User: The target is an RNA-binding protein from a Betaproteobacteria bacterium.

Target sequence: MKLWIGNIAPGTSDDEIKELLKKYSAQLECSTIEHVEGDGSRPAAMIEFSKGSTSALENLRLRLNGMYWKGRALVCSTMRF

Starting minibinder: GLSVAEIFRKIYELLKKLYGGKLSPQIDKMIRAYIEEAEKGRMSPEEIANAVNIFRYYSRGGSVKDPEERRRLARELRELFRELRRFAQ

Here is the predicted structure of the unmutated complex.
């Protein structure tokens, strides 16, 4: 299970993303973060988790989706692949 | 009517046109996986809604410079996203 986070401010670091994830979920452990640039104006990240449940991931998505972070409203979805 | 898989294939081709002929490897892999799952009948309404969210996000970008072509591609994509949402309900 992966979390897709879109509308991330350009130049956001992996550490900043990890801190956000830890702040809103104690049950999930991030294993990888992959940055997706698109056309450069719409950065996104795909996050894989080494520990956690489907329900914990959906709860995290609900908490983050629409949240203003670093000046932007995040767009979050879950993915199987 | 078009199947979910047929709609995803059309979105894939239009997004490639919007981005100058190809998508980044991650986006390309992701939409191909959605097409495969849709062909196998394995897409839930929730997963279809999630895919629409992700691909609508990317449809607002792209590298096509011609304003008329961008508007046409955007209109065609918007129609397909609307069609796909009927399966997400």
């Amino acid at each position: 299970m992966k979390l897709w986070i879109g509308n991330i401010a350009p130049g956001t670091s992996d550490d900043e993303i990890k801190e956000l994830l830890k702040k809103y979920s104690a049950q999930l452990e991030c294993s990888t973060i992959e940055h997706v640039e698109g056309d450069g104006s719409r950065p996104a990240a795909m996050i894989e988790f080494s520990k956690g449940s489907t329900s914990a991931l959906e709860n995290l998505r609900l908490r983050l989706n629409g949240m203003y972070w670093k000046g932007r409203a995040l767009v979050c979805s879950t993915m199987r692949f | 009517g078009l199947s979910v898989a047929e709609i995803f294939r059309k979105i894939y081709e239009l997004l490639k046109k919007l981005y100058g002929g190809k998508l980044s490897p991650q986006i390309d892999k992701m939409i191909r996986a959605y097409i495969e799952e849709a062909e196998k009948g394995r897409m839930s309404p929730e997963e279809i809604a999630n895919a629409v969210n992700i691909f609508r996000y990317y449809s607002r970008g792209g590298s096509v410079k011609d304003p008329e072509e961008r508007r046409r591609l955007a209109r065609e994509l918007r129609e397909l996203f609307r069609e796909l949402r009927r399966f997400a309900q």

All structures and changes in binding here are predictions, not measurements. What does Glu37Gly/Tyr58Arg do in the first round?

Advisor: The predicted effect is strongly negative. In the parent, binder Glu37 in helix 2 forms a salt bridge with target Arg80 and lies against Phe81, while binder Tyr58 in helix 3 rests on target Trp4 and Gly38. The variant cannot be placed reliably on the target, so its contacts are unknown and neither substitution can be singled out.

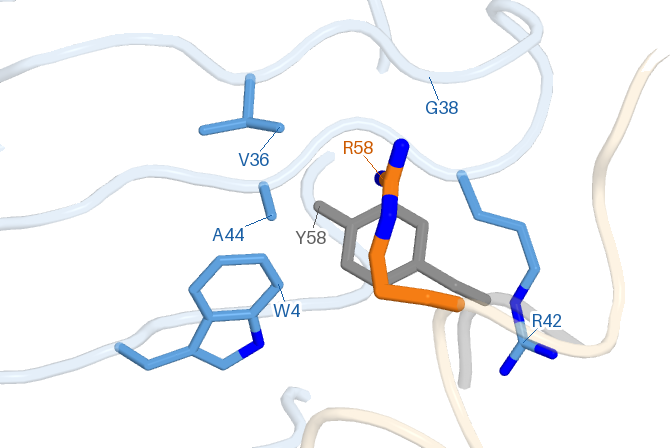
Tyr58Arg near target Trp4, Val36, Gly38 and Arg42, with the old side chain gray, the new one orange and target residues blue. Dashes in these pictures mark polar contacts in a single prediction; a bond that most other predictions lack is treated as absent in the text.

User: What about Glu47Asp, in helix 3?

Advisor: It is predicted to bind far better and becomes the parent. Both acids form a salt bridge with target Arg80, but aspartate is one carbon shorter. That may let the binder settle more snugly, since its Tyr34, Met43 and Asn50 gain packing against target Met79, Phe81 and Thr78, respectively, although its Ile54 leaves Met79.

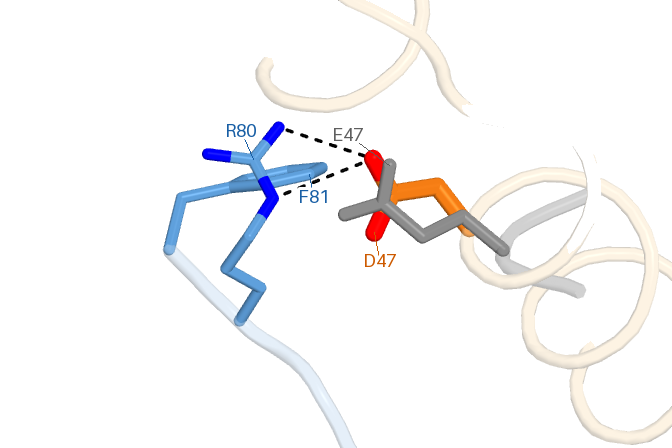
Glu47Asp beside target Arg80 and Phe81.

User: How does Met30Val/Tyr57Asn fare?

Advisor: By the score it is far inferior. In helix 2, binder Val30 keeps methionine's contacts with target Met46 and Met79. In helix 3, binder Tyr57 covers target Trp4, Gly6, Asn7 and Arg42 and hydrogen-bonds to the backbone of Asn7, Arg42 and Pro43, whereas asparagine only meets target Val75. That uncompensated loss is a plausible cause, though valine may contribute.

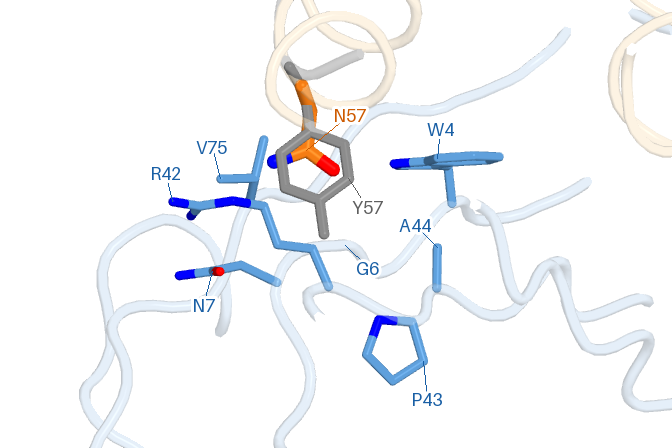
Tyr57Asn among target Trp4, Gly6, Asn7, Arg42 and Val75.

User: And Glu37Arg/Asp47Leu?

Advisor: Predicted binding is much worse. Both binder acids form salt bridges with target Arg80 in the parent. Arg37 still touches target Phe81 and hydrogen-bonds to the Arg80 backbone, but Leu47 only grazes Thr78 and Arg80. Replacing the negative charge around this arginine with a positive one probably explains the drop.

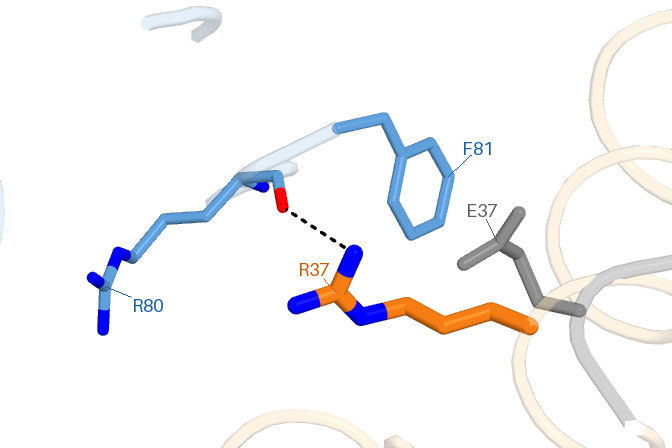
Glu37Arg beside target Arg80 and Phe81.

User: What happens with Gly61Phe, in the loop after helix 3?

Advisor: The predicted effect is negative. Glycine just brushes target Ser41 and Arg42. The new ring lies against that arginine, but binder Asn50 and Asn53 lose contacts with target Ser77, and the backbone of binder Tyr57 loses its hydrogen bond to target Arg42. A rigid ring here may nudge helix 3 out of place.

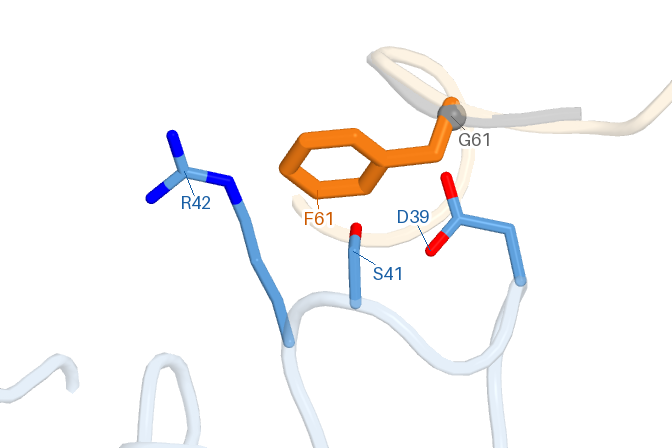
Gly61Phe near target Asp39, Ser41 and Arg42.

User: What does Tyr58Met do?

Advisor: It scores as far inferior to the parent. Binder Tyr58 hydrogen-bonds to target Trp4 and packs against both Trp4 and Arg42. Methionine retains only the Trp4 packing, and the binder shifts, with its Tyr19, Gln26 and Tyr34 each losing a contact. The broad ring and its hydroxyl seem to help hold the binder in position.

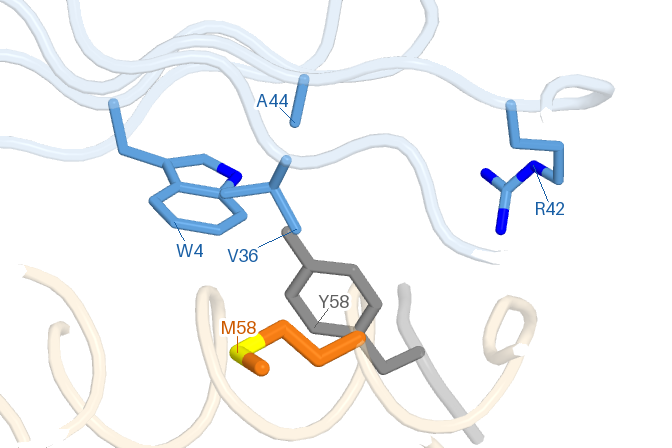
Tyr58Met with target Trp4, Val36, Arg42 and Ala44.

User: How about Tyr57Phe/Gly61Lys?

Advisor: The predicted effect is neutral, so the parent stays. Binder Phe57 preserves the packing on target Trp4, Gly6, Asn7 and Arg42, but lacks the hydroxyl for tyrosine's side-chain hydrogen bonds. Flexible Lys61 lies along target Arg42. The ring may matter more than the hydroxyl, unless lysine is offsetting a loss.

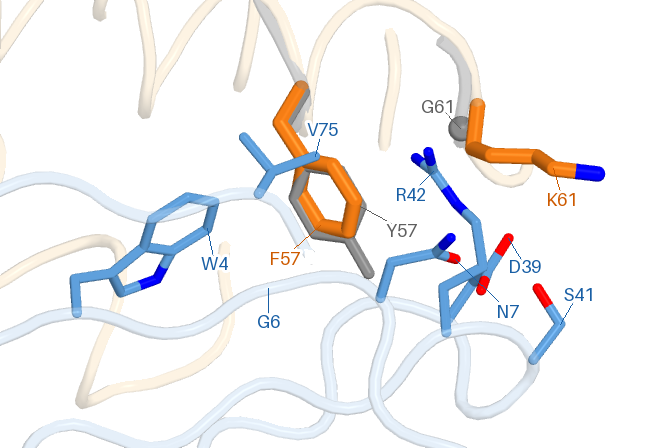
Tyr57Phe/Gly61Lys near target Trp4, Gly6, Asn7, Ser41 and Arg42.

User: What comes of Met30Ile/Arg60Gln?

Advisor: The pair is predicted to bind better and is carried forward. Binder Ile30 keeps target Met46 and trades Met79 for Val36, staying on hydrophobic strand residues. At the end of helix 3, binder Arg60 only skims target Arg42, a like charge, whereas neutral glutamine hydrogen-bonds to it. Either substitution could be responsible. The gain comes despite binder Glu37 losing its salt bridge to target Arg80.

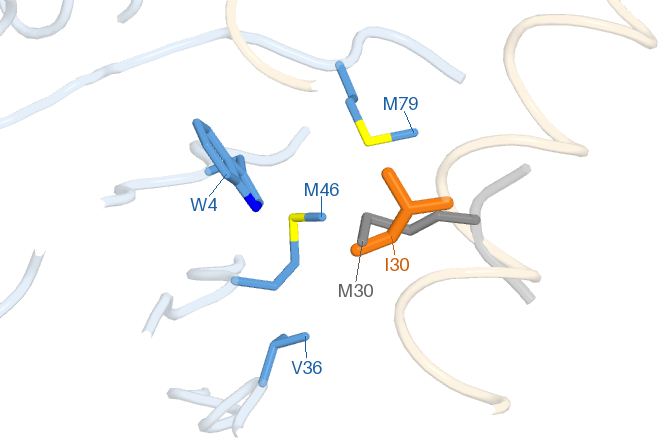
Met30Ile among target Trp4, Val36, Met46 and Met79.

User: And Lys29Arg, in helix 2?

Advisor: By the score it is level with the parent and is not kept. Binder Lys29 has no persistent target contact, while arginine forms a salt bridge with target Glu34. Exposed ion pairs compete with water, which may be why this one adds so little.

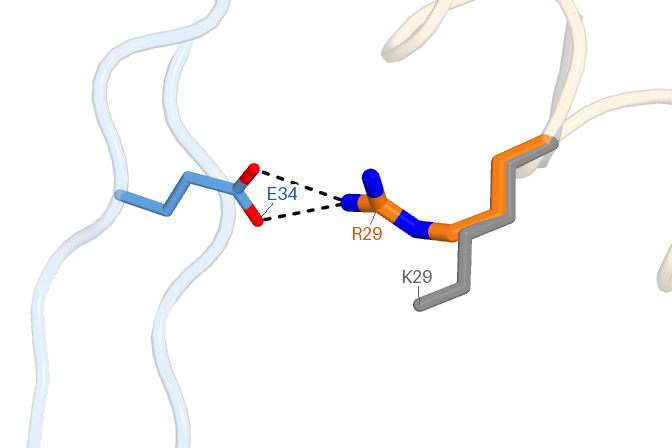
Lys29Arg beside target Glu34.

User: What is the result of Tyr57Leu?

Advisor: The predicted effect is sharply negative. Leucine touches the same target Trp4, Gly6, Asn7 and Arg42 but loses all the hydrogen bonds at this position. Binder Gln26 also loses its hydrogen bonds to target Glu34 and His35. Given the phenylalanine result, a branched aliphatic side chain seems a poor stand-in for a flat ring.

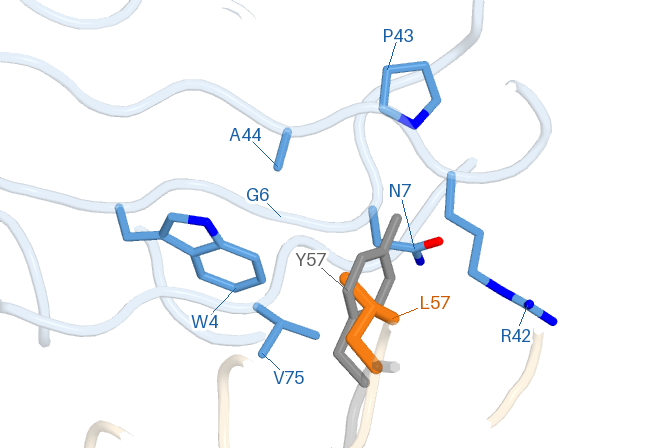
Tyr57Leu among target Trp4, Gly6, Asn7, Arg42 and Pro43.

User: What about Gln26Ala/Tyr57Asp?

Advisor: This variant is superior by the score and becomes the parent. In helix 2, binder Ala26 gives up hydrogen bonds to target Glu34 and the His35 backbone, along with packing on Val36, and simply rests against Glu34. Binder Lys29 now forms a salt bridge with that glutamate.

Binder Asp57 exchanges the ring's contacts for a salt bridge with target Arg42, a hydrogen bond to Trp4 and packing on Val75. Charge may give it a hold that similarly sized asparagine lacks, but neither is tested alone, so the credit belongs to the pair.

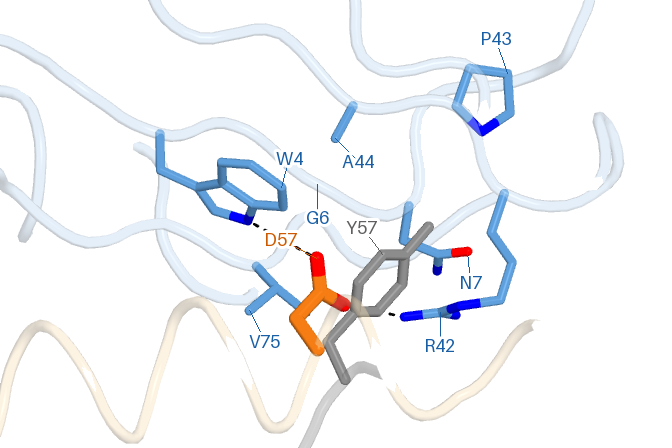
Tyr57Asp with target Trp4, Asn7, Arg42 and Val75.

User: How does Ile7Leu, in helix 1, compare?

Advisor: Predicted binding is essentially unchanged, and the parent stays. Neither side chain at binder position 7 makes lasting contact with the target, and the two are alike in size and hydrophobicity.

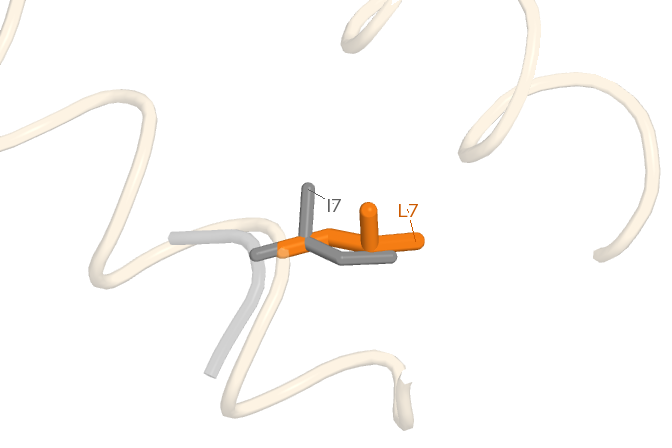
Ile7Leu, with no target residue close enough to be drawn.

User: And Ile30Leu/Arg42Leu?

Advisor: It is predicted to bind worse. Binder Ile30 sits on target Met46 and Met79, whereas leucine exchanges Met46 for Phe81. Binder position 42, in the loop before helix 3, keeps its backbone hydrogen bond to target Arg80. Elsewhere, binder Lys29, Tyr34 and Met43 lose contacts with target Glu34, Met79 and Phe81, respectively. Leucine's different branching may unsettle helix 2, but the loop substitution could also be the cause.

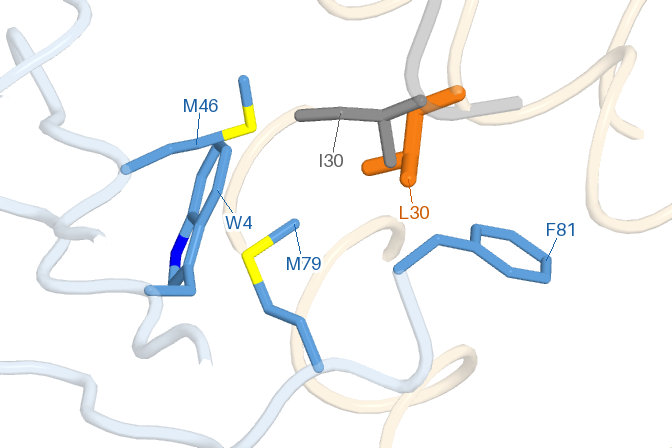
Ile30Leu among target Trp4, Met46, Met79 and Phe81.

User: What does Val52Ile do in helix 3?

Advisor: The predicted effect is negligible, and it is not retained. Neither valine nor the slightly larger isoleucine engages the target. Nearby binder Ile54 picks up a contact with target Ser77, to no evident benefit.

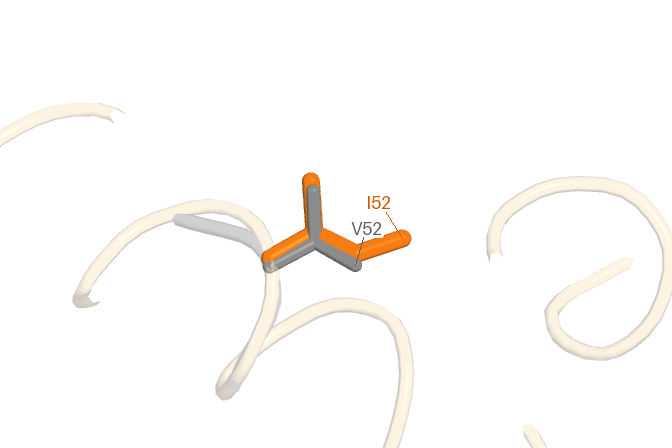
Val52Ile, with no target residue near enough to appear.

User: How does Lys29Arg/Arg32Glu turn out?

Advisor: It scores about the same as the parent, which stays. Binder Arg29 reproduces lysine's salt bridge with target Glu34, and position 32, also in helix 2, stays clear of the target with either charge. A new hydrogen bond from binder Ser24 to the backbone of target Gly38 brings no clear gain.

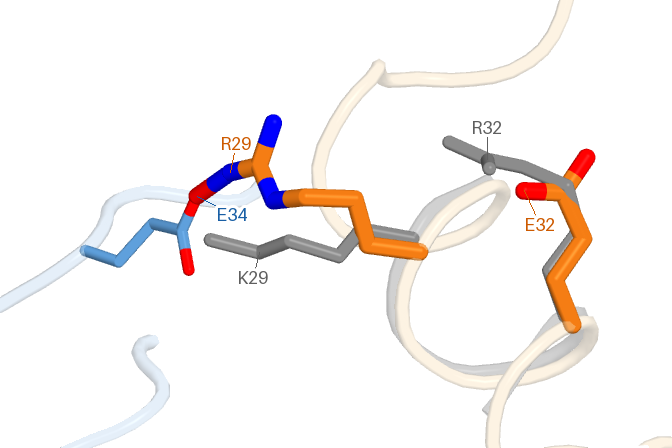
Lys29Arg/Arg32Glu with target Glu34.

User: What about Gly20Ala/Tyr58Met?

Advisor: The pair is inferior by the score. Binder position 20, in the loop after helix 1, has no consistent target contact either way. Binder Tyr58 lies on target Val36 in this parent, while methionine turns to Trp4, and binder Ile27 loses its own Trp4 contact. The earlier Tyr58Met result makes it the likelier cause, though alanine could also strain the loop.

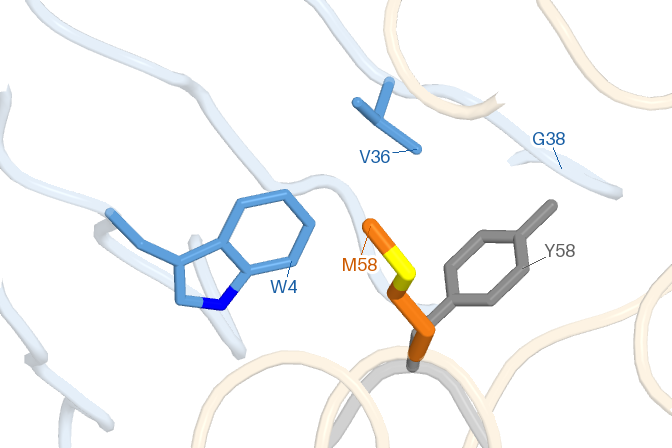
Tyr58Met beside target Trp4, Val36 and Gly38.

User: And Asn53Val, in helix 3?

Advisor: There is no appreciable change in predicted binding, so it is not kept. Binder Asn53 hardly reaches target Ser77, while valine packs against it, as binder Ile54 now does. A small polar serine probably offers little reward for extra hydrophobic contact.

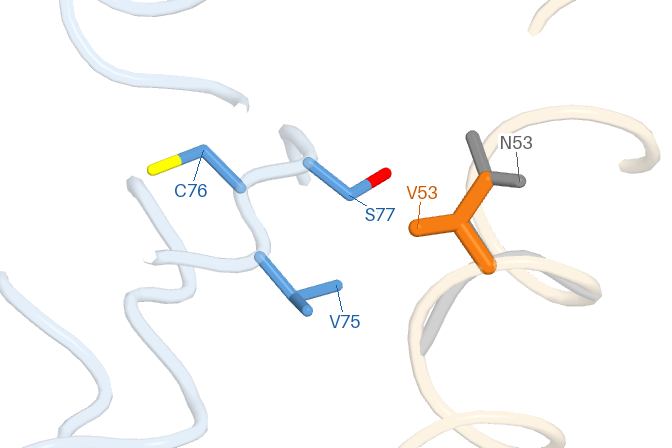
Asn53Val near target Val75, Cys76 and Ser77.

User: Which design is best overall?

Advisor: It is the one carrying Gln26Ala/Met30Ile/Glu47Asp/Tyr57Asp/Arg60Gln. It is predicted to bind far better than the starting design, and its interface is modelled with confidence.

Final sequence: GLSVAEIFRKIYELLKKLYGGKLSPAIDKIIRAYIEEAEKGRMSPEDIANAVNIFRDYSQGGSVKDPEERRRLARELRELFRELRRFAQ

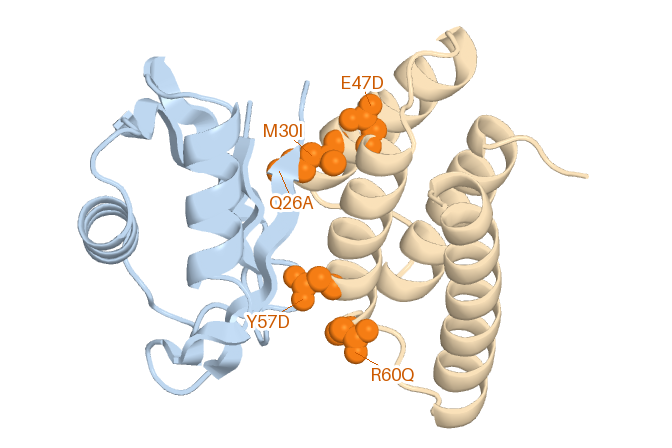
The final complex, with the target pale blue, the binder pale orange and the side chains that differ from the start as orange spheres.

User: What does this target want from a binder?

Advisor: The predictions favor a hydrophobic center flanked by acids that meet the target's arginines. In the center, binder Ile27, Ile30, Tyr34, Ile54 and Tyr58 cover target Trp4, Val36, Met46 and Met79. Tyrosine is preferred to methionine at 58. Isoleucine looks suitable at 30, although every substitution there comes with a partner.

On one flank, the clearest preference is for a short acid at binder position 47, facing target Arg80. Beside it, binder Ala33, Tyr34, Glu37 and Met43 surround target Phe81, and binder Asn50 hydrogen-bonds to target Ser77 and Thr78. On the other flank, target Arg42 is met by binder Asp57 and neutral Gln60. An aromatic ring also serves at 57, but the best design pairs aspartate there with a small alanine at 26. Binder position 29 reaches target Glu34 with either lysine or arginine.

The predictions argue against stripping the acids from around target Arg80, and against leucine at binder position 57, methionine at 58 or phenylalanine at 61. Asparagine at 57 is also suspect. The substitutions tried at binder positions 7, 32, 52 and 53 make little predicted difference.